A binder for this site on the DUF427 domain-containing protein has to cover a nonpolar ridge of valine, cysteine, proline and tryptophan while accommodating the polar and charged groups beside it. Burying nonpolar surface is generally favorable, but polar groups that lose their water need new partners.

The target sequence: MPRAVWNGTVIAESPTTIVVEGNHYFPPESVRREYLRDSQTHTVCPWKGTASYYDVVVNGQVNRDAAWYYPTPKEAARQIAGYIAFWRGVRIEV

The starting design, an 89-residue minibinder: DEEELEEIGEELKEFVKENYEELEELKEEGILEEKSVNVKGKKWTPVNLEDEGDIKYIYFFYRDEDNQFYYIEFKIEDGKITFNIYFSP

Predicted structure:
Amino acid sequence: MPRAVWNGTVIAESPTTIVVEGNHYFPPESVRREYLRDSQTHTVCPWKGTASYYDVVVNGQVNRDAAWYYPTPKEAARQIAGYIAFWRGVRIEV
Amino acid sequence: DEEELEEIGEELKEFVKENYEELEELKEEGILEEKSVNVKGKKWTPVNLEDEGDIKYIYFFYRDEDNQFYYIEFKIEDGKITFNIYFSP
């Protein structure tokens, strides 16, 4: 079962992730929101749309912009609308 | 670097010109991403293609050693191909 782990803590775990471009996108209900902090960072993917970000915060340690999601993706990526993916040292254990 | 990415875009543009119809077929078959191409030692993977009648788009993707994501968007309109470069996951 896929799970996202950072700093010894499971941030998300779900059997129903969607894999796009090699990234596991977790259902929003599977993500432990107490470890996420809003970020003002946005980037544009030309075919998925505008990505929004969270920082991952565990035990007072901050991993800036370590999670991203597409709240309003373009049509071709609508299946991952609101799903959350991780990078920047967050490990995906399958 | 930015100059290298522009050179890659120009080289991929020729690949797009020569292979667009095959790429459309591969997308319809669900195997578009299998037609990767190496340019300047980097593996560029076609990840999506959109056909809006008079305007066509194709998107290539590269992930570097630091897990940074790069996209090159090709726009095909009136027999001309132009491209833009994006940095996003």

The starting design met the target mainly with its strands. Binder Tyr59, Tyr71 and Tyr86 lay along the ridge, target Val44 to Trp47, while binder Phe61, Arg63 and Phe69 faced the area around target Glu21 and Asn23. The binder's terminal loop, Ser88 and Pro89, added hydrogen bonds. Each candidate was made from the best design so far, called the template, and compared with it. All structures and binding effects described here were computed, and only experiments could confirm them.

## Candidate 1: F61M and Y86E

Combining F61M on strand 3 with Y86E on strand 5 greatly reduced predicted binding. In the template, binder Phe61 rested against target Glu21, and binder Tyr86 covered target Val44 and Pro46. The candidate could not be placed reliably on the target, so its contacts were unknown. Both aromatic rings were removed together, and this result could not assign the loss to either.

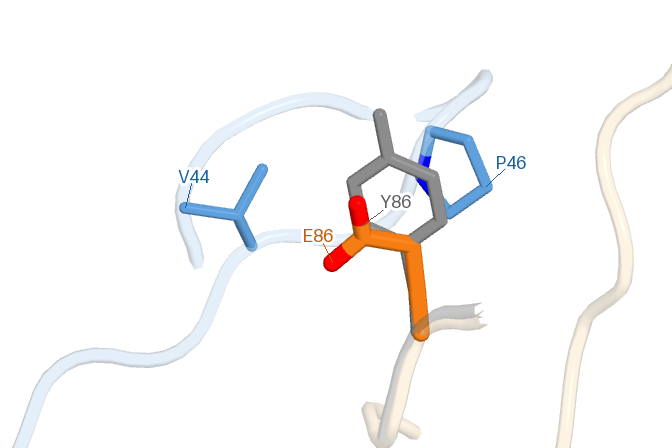
Y86E near target Val44 and Pro46, with the old side chain in gray, the new one in orange and target residues in blue. Only one of the repeated predictions is pictured each time, with dashes for its possible hydrogen bonds; the text goes by what most predictions agree on, which may be fewer bonds.

## Candidate 2: S88M

With S88M in the terminal loop, the design ranked far worse. Binder Ser88 had hydrogen bonded to target Thr43 and fitted against the stretch from Thr43 to Cys45. No trustworthy bound arrangement emerged for the mutant. Methionine is longer and has no hydroxyl, so crowding and a missing hydrogen bond were both plausible causes.

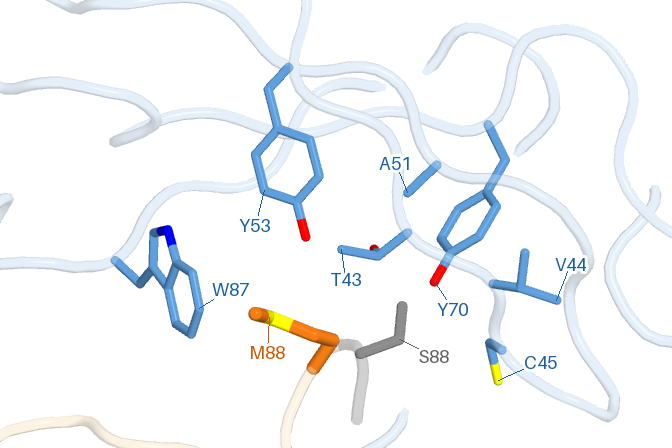
S88M among target Thr43, Val44, Cys45, Tyr53, Tyr70 and Trp87.

## Candidate 3: E73Y

The strand 4 mutation E73Y underperformed in silico. Tyrosine touched target Pro46 as glutamate had, but binder Tyr71 lost contact with target Cys45 and Pro46. Binder Val47 also moved from target Trp47 to Glu21, and binder Arg63 gained a hydrogen bond to the backbone of target Gly22. The added ring may have unsettled its neighbors' fit on the ridge without finding a new partner itself.

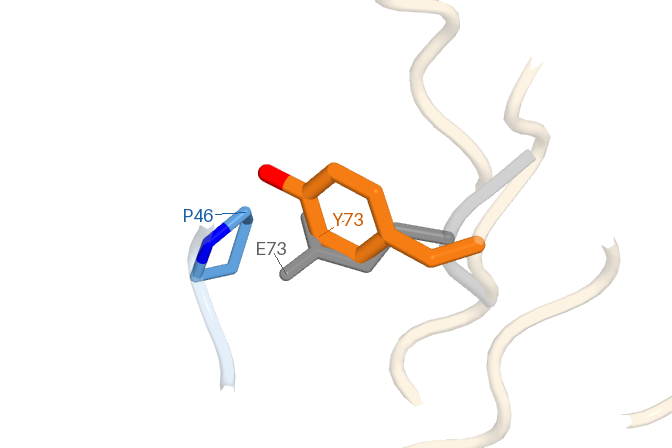
E73Y beside target Pro46, with the old binder laid onto the new pose.

## Candidate 4: F69Q

F69Q, also on strand 4, made the modelled interaction much stronger. Binder Phe69 had leaned on target Asn23 and Trp87, whereas glutamine formed a hydrogen bond to that asparagine. Binder Ser88 also gained one to the backbone of target Cys45. A phenyl ring can cover an amide but cannot replace the hydrogen bonds it makes with water, so supplying a polar partner probably explained the gain. This candidate became the template.

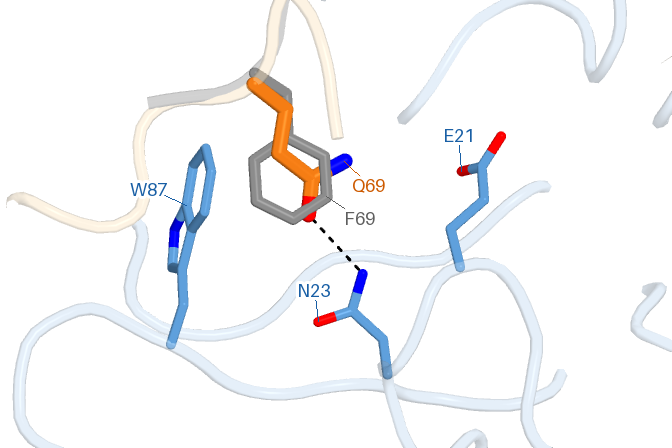
F69Q with target Glu21, Asn23 and Trp87.

## Candidate 5: Y86E

On its own, Y86E ranked far worse than the new template. Glutamate on strand 5 still reached target Pro46 but no longer covered target Val44. The likely cost was exchanging a broad ring for a carboxylate beside nonpolar side chains that offer a charge no compensation. This mutation could therefore have accounted for much of the loss in candidate 1.

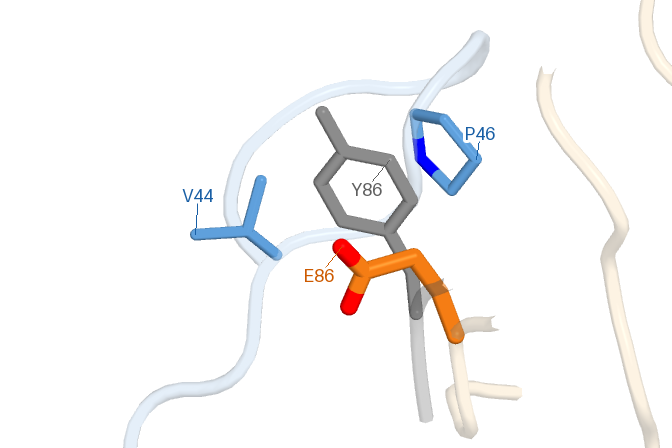
Y86E against target Val44 and Pro46.

## Candidate 6: Q68E

Predicted binding was essentially unchanged by Q68E on strand 4. Binder Gln68 had only grazed target Trp87, while glutamate formed a salt bridge with target Arg88. Pairing charges requires both to shed some water, which may have offset the attraction. The template kept Gln68.

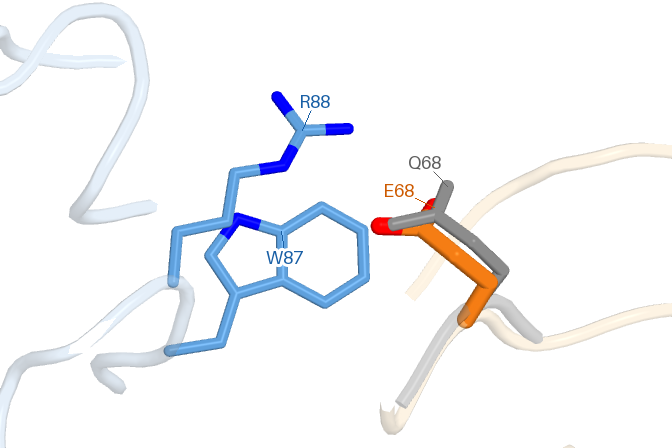
Q68E near target Trp87 and Arg88.

## Candidate 7: Y86E and F87V

The adjacent strand 5 mutations Y86E and F87V were expected to reduce affinity sharply. Binder position 86 again kept target Pro46 and lost Val44, while binder position 87 only skimmed target Thr43 and Val44 with either side chain. Among other shifts, binder Glu50 lost a salt bridge to target Lys74. Since Y86E alone had produced a large drop, the result said little about F87V.

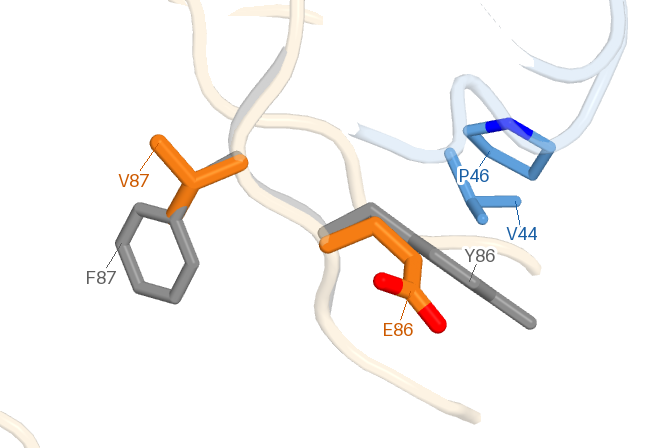
Y86E and F87V beside target Val44 and Pro46.

## Candidate 8: K40E and Y71H

A candidate carrying K40E in a loop and Y71H on strand 4 ranked about level with the template. Binder position 40 had no persistent target contact in either form. Binder His71 preserved the tyrosine's hydrogen bond to target Glu21 and its contact with Cys45 and Pro46, but gave up the bond to target Lys48 and the packing against Glu21 and Trp47. A new hydrogen bond from binder Gln69 to target Glu21 may have helped compensate. Neither mutation was kept.

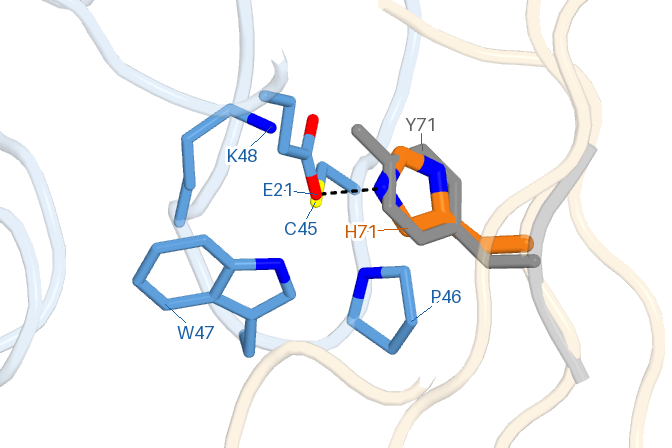
Y71H with target Glu21, Cys45, Pro46, Trp47 and Lys48.

## Candidate 9: N48H

N48H on strand 2 left the modelled interaction about as strong as before. Histidine stayed against target Trp47, as asparagine had, and also reached target Ala76. Meanwhile, the salt bridge between binder Glu50 and target Lys74 disappeared. The ring's added surface and that loss may have balanced, and the template was retained.

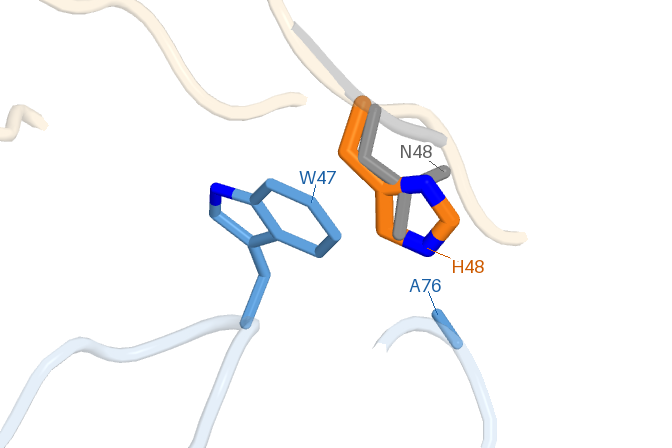
N48H near target Trp47 and Ala76.

## Candidate 10: S88V

Introducing S88V lowered predicted binding by a large margin. In this template, binder Ser88 hydrogen bonded to target Thr43 and the backbone of Cys45. Valine lay against target Thr43, Val44 and Cys45 but made neither bond. Binder Glu73 also lost target Pro46, and binder Tyr86 lost target Val44, suggesting that the branched side chain disturbed the surrounding fit as well.

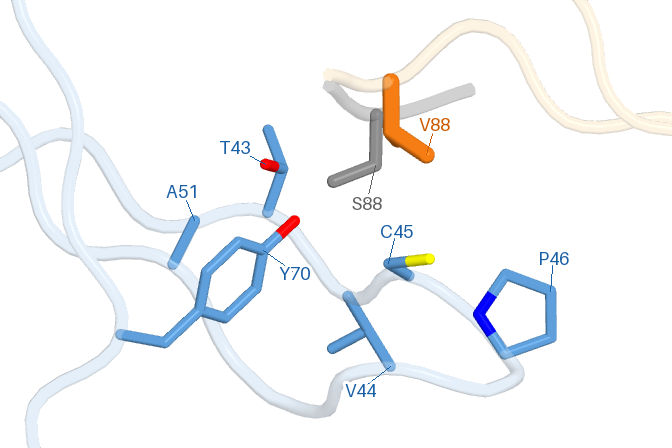
S88V among target Thr43, Val44, Cys45, Pro46, Ala51 and Tyr70.

## Candidate 11: N48H and Q68E

Together, N48H and Q68E outperformed the template in silico. Binder His48 rested on target Trp47, and binder Glu68 both paired with target Arg88 and lay against target Trp87. Binder Gln69 now touched that same tryptophan. However, binder Val47 traded target Trp47 for Glu21, and the links from binder Glu50 to target Lys74 and from binder Ser88 to the target Cys45 backbone were lost.

Each mutation had been neutral alone, so the gain belonged to the pair. Fuller coverage of target Trp87 may have contributed, though the contacts did not clearly explain why both were needed. This candidate, which also carried F69Q, became the template.

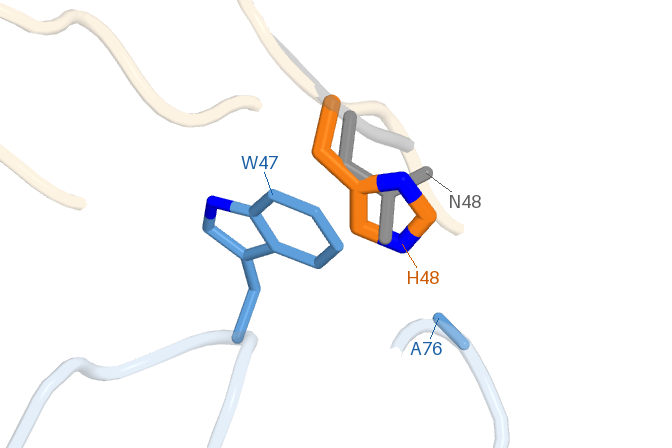
N48H with target Trp47 and Ala76.

## Candidate 12: E68K

The charge reversal E68K weakened the modelled interaction. Lysine found no lasting target partner, losing the glutamate's salt bridge to Arg88 and its contact with Trp87. Binder Gln69 also left that tryptophan, and contacts recovered elsewhere did not make up the difference. A positive side chain probably suited the neighborhood of target Arg88 poorly, even though a negative one had brought no clear gain alone.

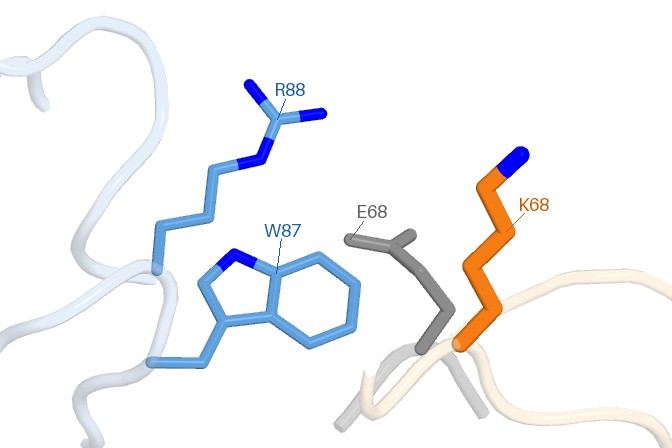
E68K beside target Trp87 and Arg88.

## Candidate 13: Y59I

Y59I on strand 3 made no appreciable difference to predicted binding. Isoleucine covered target Pro46 and Trp47, as tyrosine had. Elsewhere, the changes included a lost hydrogen bond from binder Arg63 to target Asn23 and a new contact between binder Pro89 and target Tyr53. Nonpolar bulk appeared sufficient at this part of the ridge, without a ring or hydroxyl. Tyr59 stayed in the template.

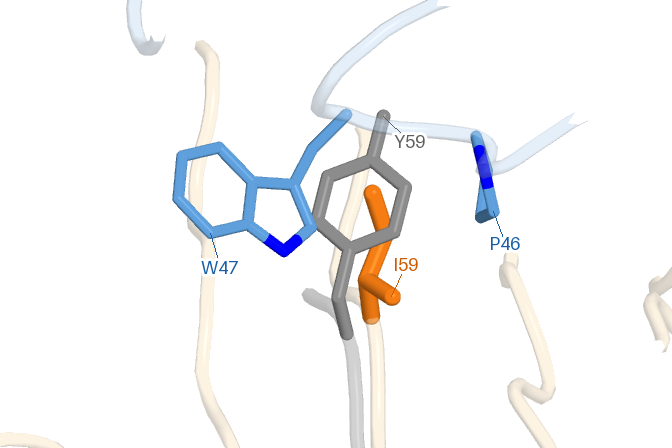
Y59I against target Pro46 and Trp47.

## Candidate 14: S88Q

The S88Q candidate underperformed badly in silico. Glutamine touched target Thr43 without the serine's hydrogen bond and lost contact with target Val44 and Cys45. The salt bridge from binder Glu68 to target Arg88 also broke. Polarity alone was apparently not enough: the methionine, valine and glutamine results together suggested a tight space suited to a short side chain with a hydroxyl.

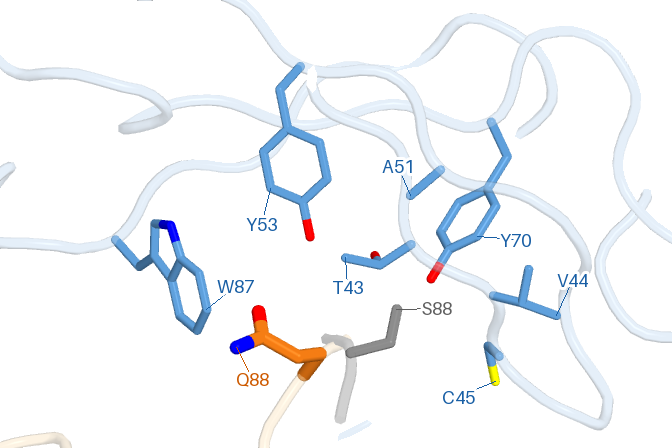
S88Q among target Thr43, Val44, Cys45, Tyr53, Tyr70 and Trp87.

## Candidate 15: F61R and E73F

Pairing F61R on strand 3 with E73F on strand 4 gave a design that ranked far worse. Binder Arg61 made only marginal contact with target Glu21, with no salt bridge despite their opposite charges. Binder Phe73 remained on target Pro46, but binder Tyr71 lost target Trp47. This resembled the disturbance seen with E73Y, although removing the binder's Phe61 ring could also have been responsible.

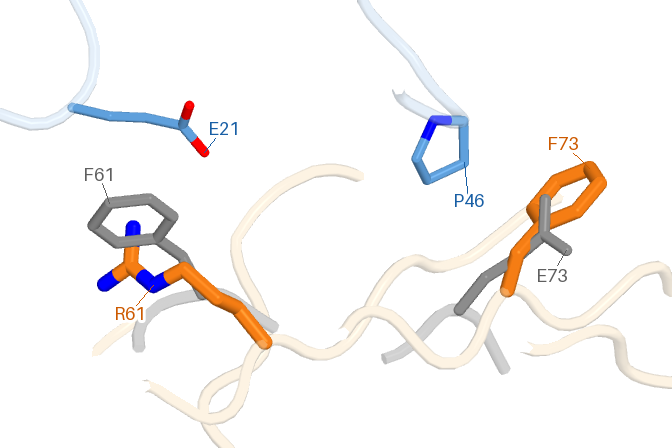
F61R and E73F with target Glu21 and Pro46.

## Candidate 16: Q69G

Q69G was expected to reduce affinity greatly. Glycine kept neither the glutamine's hydrogen bond to target Asn23 nor its contact with target Trp87. Binder Arg63 also lost its hydrogen bonds to target Asn23 and the Glu21 backbone. Binder Gln69 thus seemed to support a local polar network, so its earlier benefit was probably more than relief from phenylalanine's bulk. Glycine's flexibility may also have loosened strand 4.

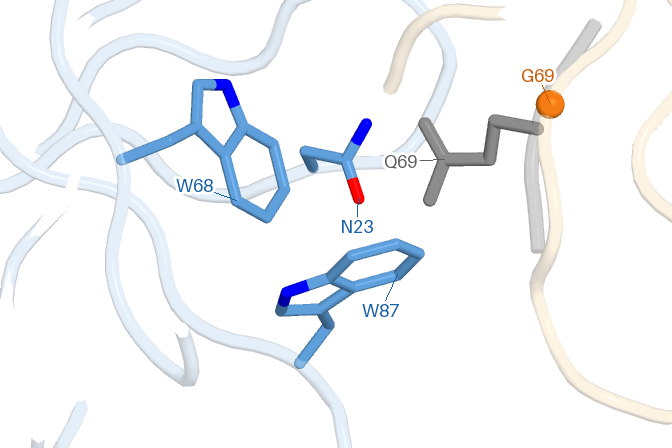
Q69G near target Asn23, Trp68 and Trp87.

## Candidate 17: Y86M

With Y86M, the modelled interaction became much weaker. Like glutamate at this position, methionine reached target Pro46 but not Val44. Binder Tyr71 also lost target Cys45, and binder Glu68 lost its salt bridge to target Arg88. Because an uncharged replacement also fared poorly, charge was unlikely to be the whole explanation for Y86E. The tyrosine's broad, rigid ring was probably needed to span this end of the ridge.

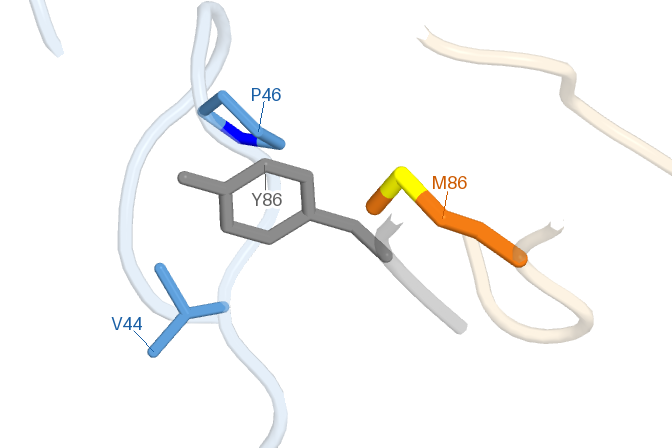
Y86M beside target Val44 and Pro46.

## The resulting design

Candidate 11 was the best design overall. It carried N48H, Q68E and F69Q, ranked far better than the starting design and had a confidently predicted interface.

Its sequence: DEEELEEIGEELKEFVKENYEELEELKEEGILEEKSVNVKGKKWTPVHLEDEGDIKYIYFFYRDEDNEQYYIEFKIEDGKITFNIYFSP

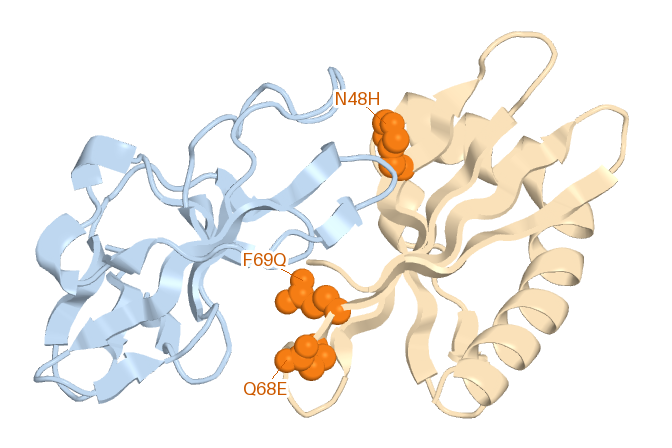
The whole final complex, with the target in pale blue, the binder in pale orange and the side chains that differ from the start as orange spheres.

## What the predictions favored

Along the target's Val44 to Trp47 ridge, the predictions favored nonpolar coverage, particularly a tyrosine at binder position 86 spanning target Val44 and Pro46. Binder position 59 accepted tyrosine or isoleucine. Binder position 71 appeared to accept tyrosine or histidine, both rings able to hydrogen bond to target Glu21, though histidine was tested only alongside K40E.

At the polar parts of the site, they favored partners of matching size: a small serine at binder position 88 for target Thr43, and a glutamine at binder position 69 for target Asn23, the source of the largest predicted gain. Binder Glu68 beside target Arg88 and binder His48 against target Trp47 helped only in combination. Binder Arg63 and Pro89 supplied further hydrogen bonds but were never varied.

The predictions disfavored larger side chains at binder position 88, glutamate or methionine at 86, phenylalanine or glycine at 69, lysine at 68 and tyrosine at 73. Binder Phe61 was changed only in double mutants, so its own importance remained unresolved.